Tuning a nanobody against a bacterial four-helix bundle

The surface covered by this nanobody lay across two helical stretches of a bacterial four-helix bundle protein. It offered a small nonpolar patch of valine, alanine and proline, bordered by acidic side chains and an arginine. Every structure and binding effect I describe was computed, and none was measured.

The target sequence was: METVKSYRDLKVWQRAMDLAVAAYELTRGFPRDEQFGLTSQIRRATVSTAANIAEGYGRSTKGAYLSFLRIAQGSLKEVETHLILATRVSVCTETATKPLLEETDELGRMLRALIVRLEQHVDR

The starting nanobody was: QVQLVESGGGLVQAGGSLRLSCAASGRTFSGYTMAWFRQAPGKEREFVAAVNAVGSTDYADSVKGRFTISRDNAKNTVFLQMNSLKPEDTAVYYCAASILFYPSTSPSRYQYWGQGTQVTVSS

Here is the predicted structure of the unmutated complex.
Amino acid sequence: METVKSYRDLKVWQRAMDLAVAAYELTRGFPRDEQFGLTSQIRRATVSTAANIAEGYGRSTKGAYLSFLRIAQGSLKEVETHLILATRVSVCTETATKPLLEETDELGRMLRALIVRLEQHVDR
Amino acid sequence: QVQLVESGGGLVQAGGSLRLSCAASGRTFSGYTMAWFRQAPGKEREFVAAVNAVGSTDYADSVKGRFTISRDNAKNTVFLQMNSLKPEDTAVYYCAASILFYPSTSPSRYQYWGQGTQVTVSS
């Protein structure tokens, strides 16, 4: 039985916040010339993922909630792309990005499951 | 399928030693922070030790100098060497993994958990 009283109780939000923290940890080690490049882009995208989950939760309709969850999905794909790029341009190592990439995959599955559940109408 | 499986628990007399192992499978954990937690009956799960991806370690005050955490990334395995065991060390010991480099001592900052192994220290 799940009793959710705040977006802070959502597992998907909690995991998105952990991903954002991990991204801040990772990008702290990036070269200084990435301060307004990959560092900024990765941090912004991970923050956006968590923020859109929280924003959608506060909406009064399923349609609005779904809309924000889909924005969070887009932000998560942006995180994935930036992390892969960071490795390819040698800003960080593949070993350093791997836990974050695995978490983006898991978070993506969690978001998709939530969206599918919300799209299903049992009583209509 | 990601799994963390603890082994090496058992019954030991006070002053004795045990070595716990945590075998990981389903993914490589070399980039993760690995930790041991423990839970005695009726108590909350508490932090024991952690080792991050670059080998930096942290220990609960109650085990400093007695316990040593280490990792073997080639074997995807984490160890806890426990020396000078006391009855107060009796608990179920859990292996855990975090995507965070600095997850602190909070269980909520760890995303993967083993099922635990019992350690019993008799007086």

I have numbered each chain sequentially, without an antibody numbering scheme. In the starting model, the binder's CDR3 loop laid Ile99 against target Asp18, Ala22, Pro99 and Glu103, and Leu100 against target Val21 and Ala22. The backbone of binder Phe101 and Tyr102 hydrogen-bonded to target Glu25, while binder Arg109 and Gln111 converged on target Asp18. From CDR1, Arg27 and Tyr32 both reached target Glu102.

A script chose the mutations, all of them in the binder. Each design was made from, and compared with, the best one so far, which I call the parent sequence.

1. Following Arg109Lys, predicted affinity for the target decreased relative to the parent sequence. The arginine, in CDR3, had formed a salt bridge with target Asp18. Lysine kept the positive charge, on a shorter side chain with fewer hydrogen-bond donors, but the complex could not be modelled reliably, so no new contacts were available to explain the loss. The starting sequence remained the parent.

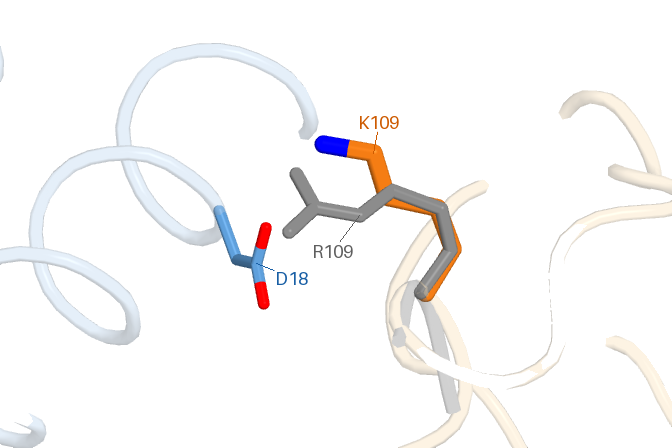
Arg109Lys is shown beside target Asp18, with the old side chain in gray, the new one in orange and the target's residues in blue, as in all the close-ups. Only one of the repeated predictions is pictured each time, with dashes for its possible hydrogen bonds; the text counts only contacts that most of the models share.

2. After Gly31Met, predicted binding was sharply reduced. This CDR1 glycine had only grazed target Thr95 and Pro99, and with methionine the nanobody had no dependable placement. My inference is that a long side chain found no room there, or that the loop needed a backbone shape that glycine adopts more easily than other residues. Glycine stayed.

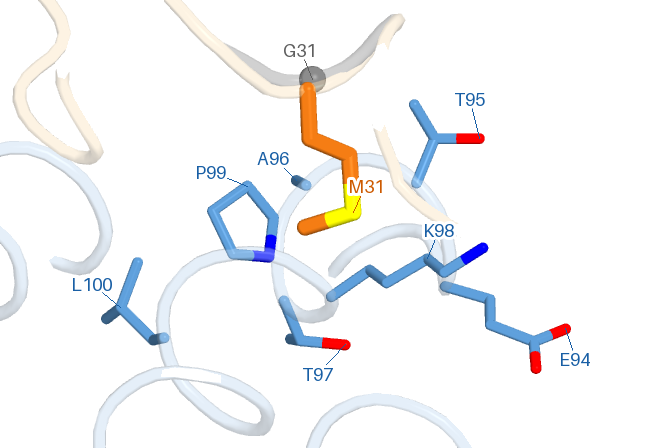
Gly31Met is laid onto the parent's pose, near target Thr95, Lys98, Pro99 and their neighbours.

3. For the Gln111Tyr design, the computed result was a gain in binding over the parent sequence. Glutamine at this CDR3 position had rested against target Arg15 and hydrogen-bonded to target Asp18. Tyrosine preserved both interactions and also packed against target Asp18 and Glu103, so its broad ring plausibly covered more surface while its hydroxyl supplied the polar group. Elsewhere, binder Arg27 no longer sat near the like charge of target Arg109. Tyr111 was carried forward.

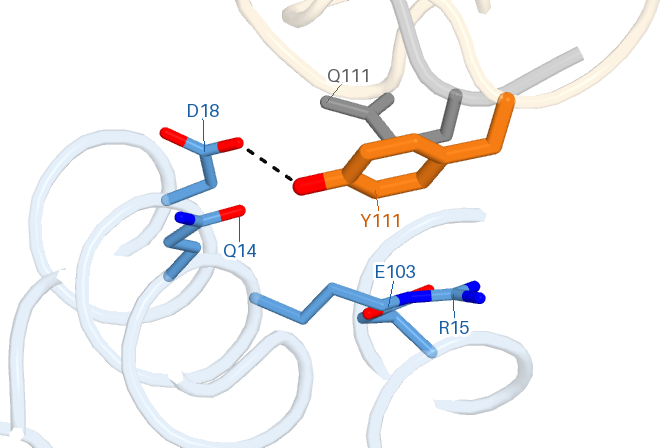
Gln111Tyr is shown with target Gln14, Arg15, Asp18 and Glu103.

4. Arg27Asn, Phe101Met, Tyr102Gly and Tyr111Asp together gave what was predicted to be a far worse binder. No trustworthy complex emerged, so I can point only to what was given up. Binder Arg27 had formed a salt bridge with target Glu102, and binder Phe101 and Tyr102 had leaned on target Glu25. Aspartate at 111 would also have brought a negative charge toward target Asp18 and Glu103. Any of these could have contributed, and none was kept.

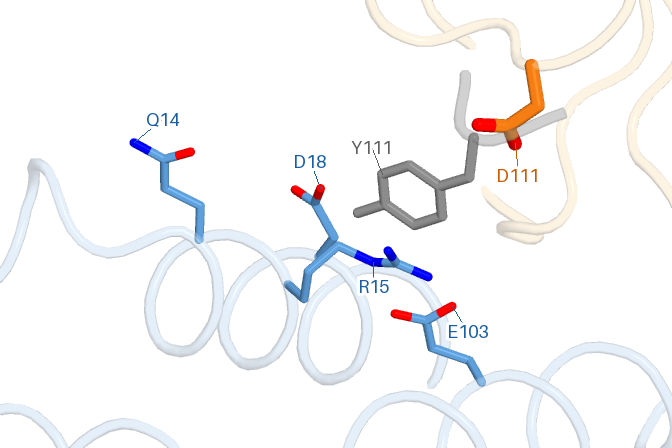
Tyr111Asp is shown with target Gln14, Arg15, Asp18 and Glu103.

5. With Arg27Met, Gly31Tyr, Phe101Lys and Tyr111Ala, the prediction was greatly weakened binding relative to the parent sequence. Again the nanobody's position was uncertain. The design removed the charge that had paired with target Glu102 and the ring that had covered target Arg15, Asp18 and Glu103. It also put bulk at binder position 31, where methionine alone had been costly. The effects could not be separated, and the parent stood.

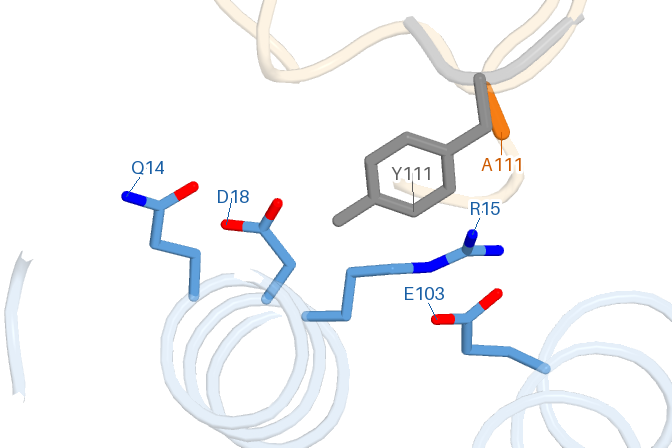
Tyr111Ala is laid onto the parent's pose, among target Gln14, Arg15, Asp18 and Glu103.

6. Following Phe101Leu, modelled affinity increased over that of the parent sequence. Like phenylalanine, leucine at this CDR3 position packed against target Glu25 and hydrogen-bonded to it through the backbone, while neighbouring binder Tyr102 stopped packing on that glutamate. The contacts therefore did not explain the gain, although a smaller aliphatic side chain may have fitted the loop more comfortably. Leu101 joined the parent sequence.

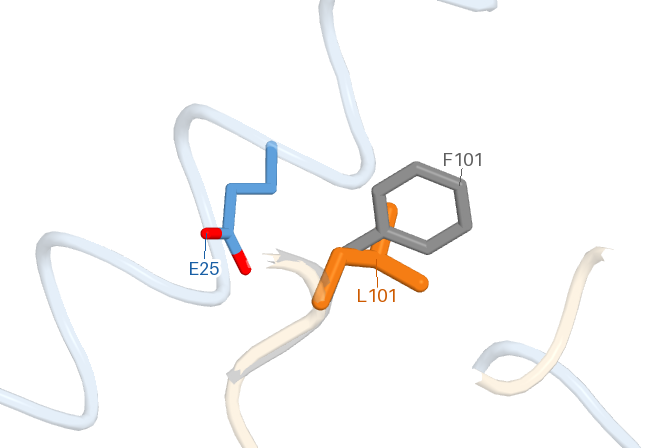
Phe101Leu is shown beside target Glu25.

7. After Ser30Glu, Arg109Lys, Tyr111Gln and Tyr112Phe, binding was expected to be reduced. Binder Glu30 now rested on target Thr95, and Phe112 skimmed target Arg15 as tyrosine had. Binder Lys109 kept the salt bridge to target Asp18 but not the packing, and Gln111 gave up packing on target Asp18 and Glu103. Elsewhere, binder Ile99 gained contact with target Asp18, binder Leu101 stopped packing on target Glu25, and binder Arg27 again approached target Arg109. Undoing the earlier gain at 111 was a plausible cause, though this design did not isolate it. The set was dropped.

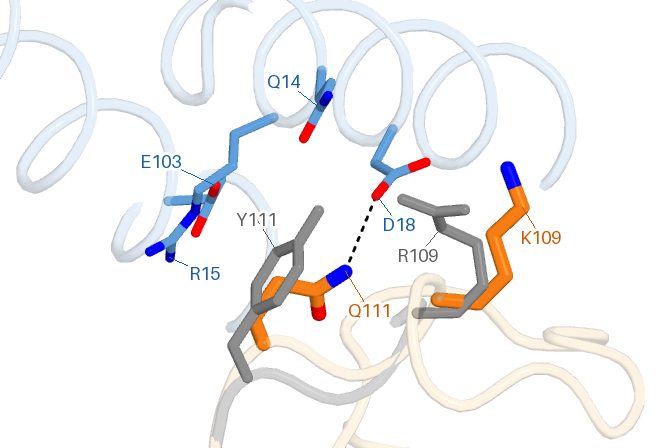
Tyr111Gln and Arg109Lys are shown with target Gln14, Arg15, Asp18 and Glu103.

8. Tyr32Gly made a much worse binder, according to the prediction. This CDR1 tyrosine had done two jobs, lying against target Pro99 and hydrogen-bonding to target Glu102. Without it, no convincing bound arrangement was found. Aromatic rings pack well on proline, and glycine probably forfeited both interactions while loosening the loop. Tyrosine was retained.

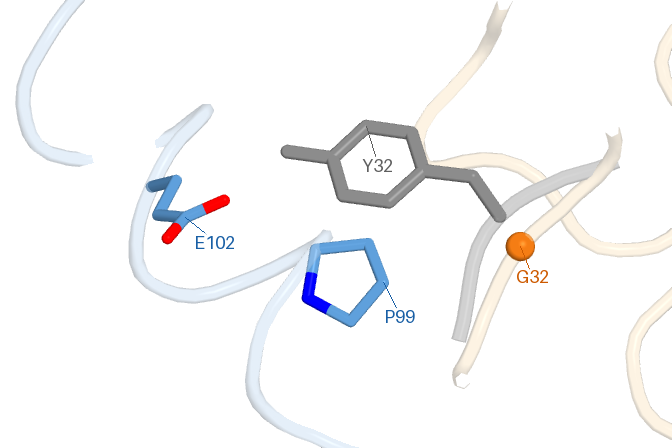
Tyr32Gly is laid onto the parent's pose, beside target Pro99 and Glu102.

9. With Ser30Asp, the prediction was improved binding relative to the parent sequence. Serine and aspartate alike only brushed target Thr95 from the edge of CDR1, so the contacts offered no explanation. An effect on loop shape or on longer-range electrostatics was possible, but remained a guess. Asp30 was carried forward alongside Leu101 and Tyr111.

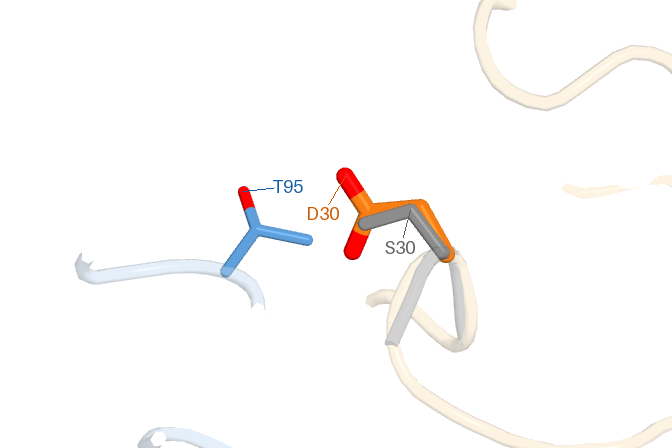
Ser30Asp is shown beside target Thr95.

10. Following Asp30Ser, Ile99Leu, Leu101Phe and Tyr111Gln, predicted affinity fell far below that of the parent sequence. This design reversed all three accepted mutations and also changed the isoleucine that had spanned target Ala22, Pro99 and Glu103. It thus amounted to the starting nanobody with Ile99Leu, yet it could not be placed securely on the target. That hinted that isoleucine's branching mattered, although its share of the loss against the parent was unknown. Nothing was adopted.

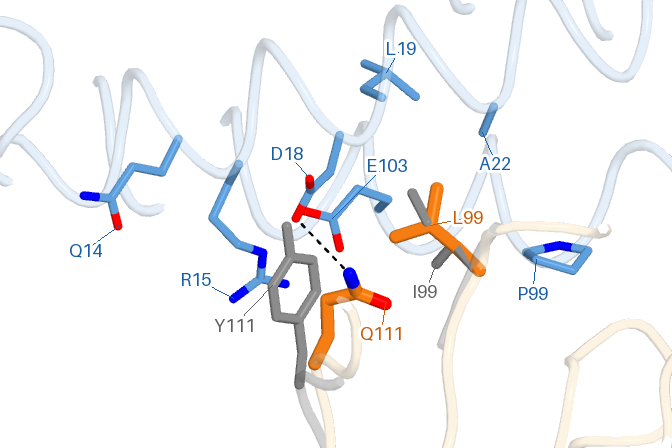
Ile99Leu and Tyr111Gln are shown with target residues including Arg15, Asp18, Ala22, Pro99 and Glu103.

11. For the Arg109Asn design, the computed result was a loss of binding relative to the parent sequence. Arginine had both packed against target Asp18 and formed a salt bridge with it, whereas asparagine scarcely reached it. A short, neutral side chain apparently could not stand in for a long, positive one facing this carboxylate. The parent was unchanged.

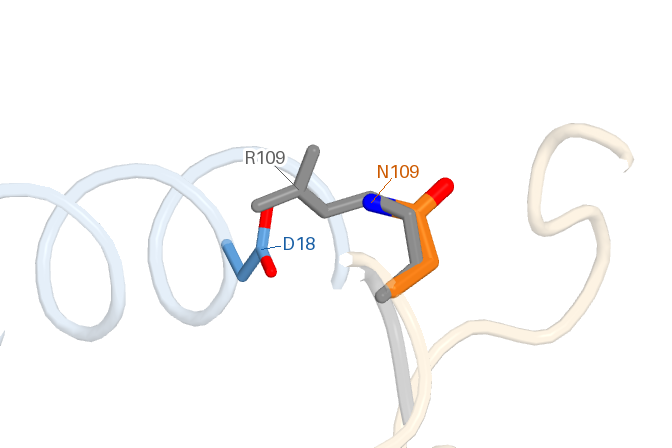
Arg109Asn is shown beside target Asp18.

12. After Arg109Lys, now made in the current parent sequence, predicted binding was about the same. Lysine held the salt bridge to target Asp18 but lost the packing, and binder Thr28 gained a backbone hydrogen bond to target Lys98. Set beside asparagine, this suggested that positive charge was useful here. Since the same mutation had been unfavorable in the starting nanobody, its effect seemed to depend on the surrounding sequence. It was not adopted from this design.

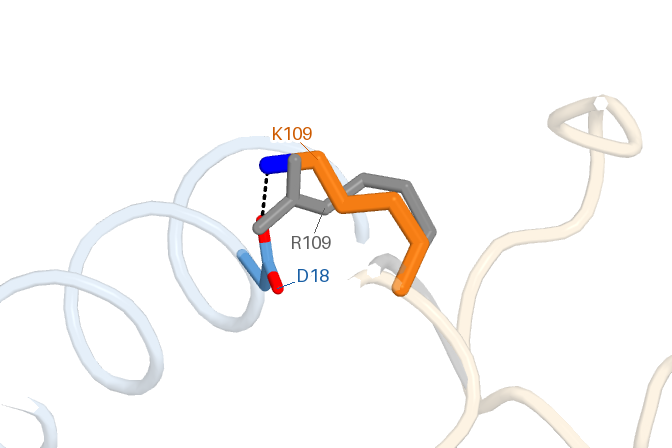
Arg109Lys is shown beside target Asp18.

13. Asp30Ser, Tyr32Arg, Thr105Val and Tyr111Gln together yielded a far poorer predicted binder. The complex was too uncertain for me to read new contacts. Two earlier gains had been reversed, and arginine replaced the ring that had engaged target Pro99 and Glu102, while binder Thr105, in CDR3, had made no consistent contact. The changes at 30, 32 and 111 were all reasonable suspects, and the design was set aside.

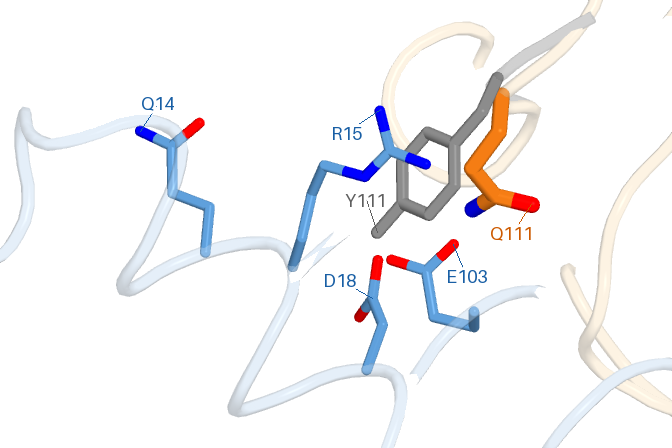
Tyr111Gln is laid onto the parent's pose, among target Gln14, Arg15, Asp18 and Glu103.

14. With Gly31Asn, the prediction was severely weakened binding relative to the parent sequence. Glycine had again made only glancing contact with target Thr95 and Pro99, and its replacement left no well-defined binding mode. A modest polar side chain had now fared much like the longer, nonpolar methionine, which pointed toward limited space or backbone geometry more than polarity. Glycine was kept.

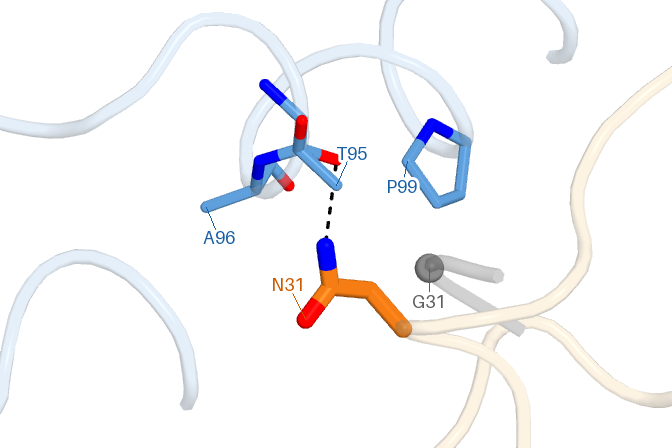
Gly31Asn is shown with target Thr95, Ala96 and Pro99.

15. Following Val54Glu, Asp58Asn, Tyr102Arg and Arg109Lys, predicted affinity increased over that of the parent sequence. Binder positions 54 and 58, in CDR2, had no persistent target contact before or after. Binder Arg102 kept the backbone hydrogen bond to target Glu25, without the packing that tyrosine showed in this parent. Binder Lys109 matched arginine's packing and salt bridge at target Asp18. A positive charge near target Glu25 may have helped, but no new salt bridge appeared, and no single mutation could be credited. All four were accepted.

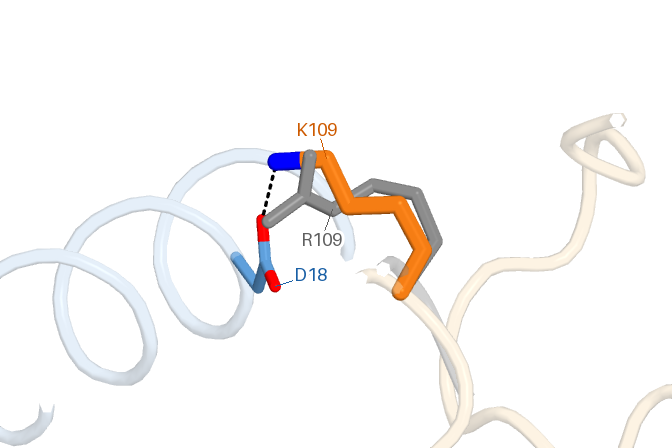
Arg109Lys is shown with target Asp18.

That last design was the best overall, and its sequence was: QVQLVESGGGLVQAGGSLRLSCAASGRTFDGYTMAWFRQAPGKEREFVAAVNAEGSTNYADSVKGRFTISRDNAKNTVFLQMNSLKPEDTAVYYCAASILLRPSTSPSKYYYWGQGTQVTVSS

It differed from the start by Ser30Asp, Val54Glu, Asp58Asn, Phe101Leu, Tyr102Arg, Arg109Lys and Gln111Tyr. It was predicted to bind far better than the starting nanobody, and its interface was modelled with confidence.

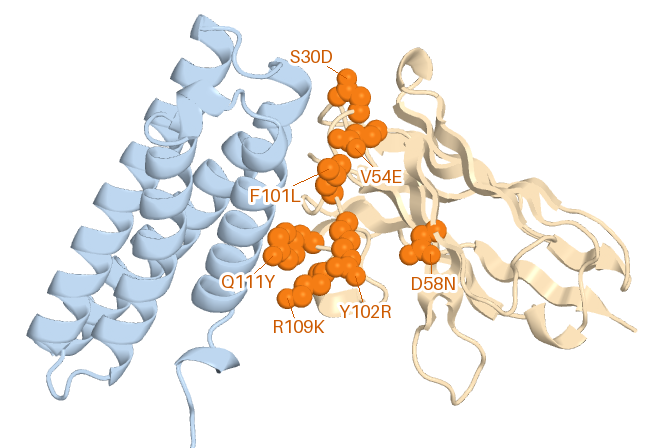
The whole final complex is shown with the target in pale blue, the binder in pale orange and the side chains that differ from the start as orange spheres.

So what did this target want from a binder? The predictions favored a nonpolar centre, with binder Ile99 and Leu100 covering target Val21, Ala22 and Pro99, although Leu100 was never varied. Around it they favored tyrosines that could both pack and hydrogen-bond: binder Tyr32 at target Pro99 and Glu102, and binder Tyr111 at target Arg15, Asp18 and Glu103. Long, positive side chains met the acidic border, with binder Arg27, never changed alone, at target Glu102, and arginine or, in some backgrounds, lysine at binder position 109 facing target Asp18. Binder positions 101 and 102 held target Glu25 through their backbone, with leucine preferred to phenylalanine at 101, and aspartate was preferred to serine at binder position 30. The predictions argued against removing either tyrosine ring, placing a short neutral residue at binder position 109, or adding a side chain at binder Gly31, however little that glycine appeared to touch.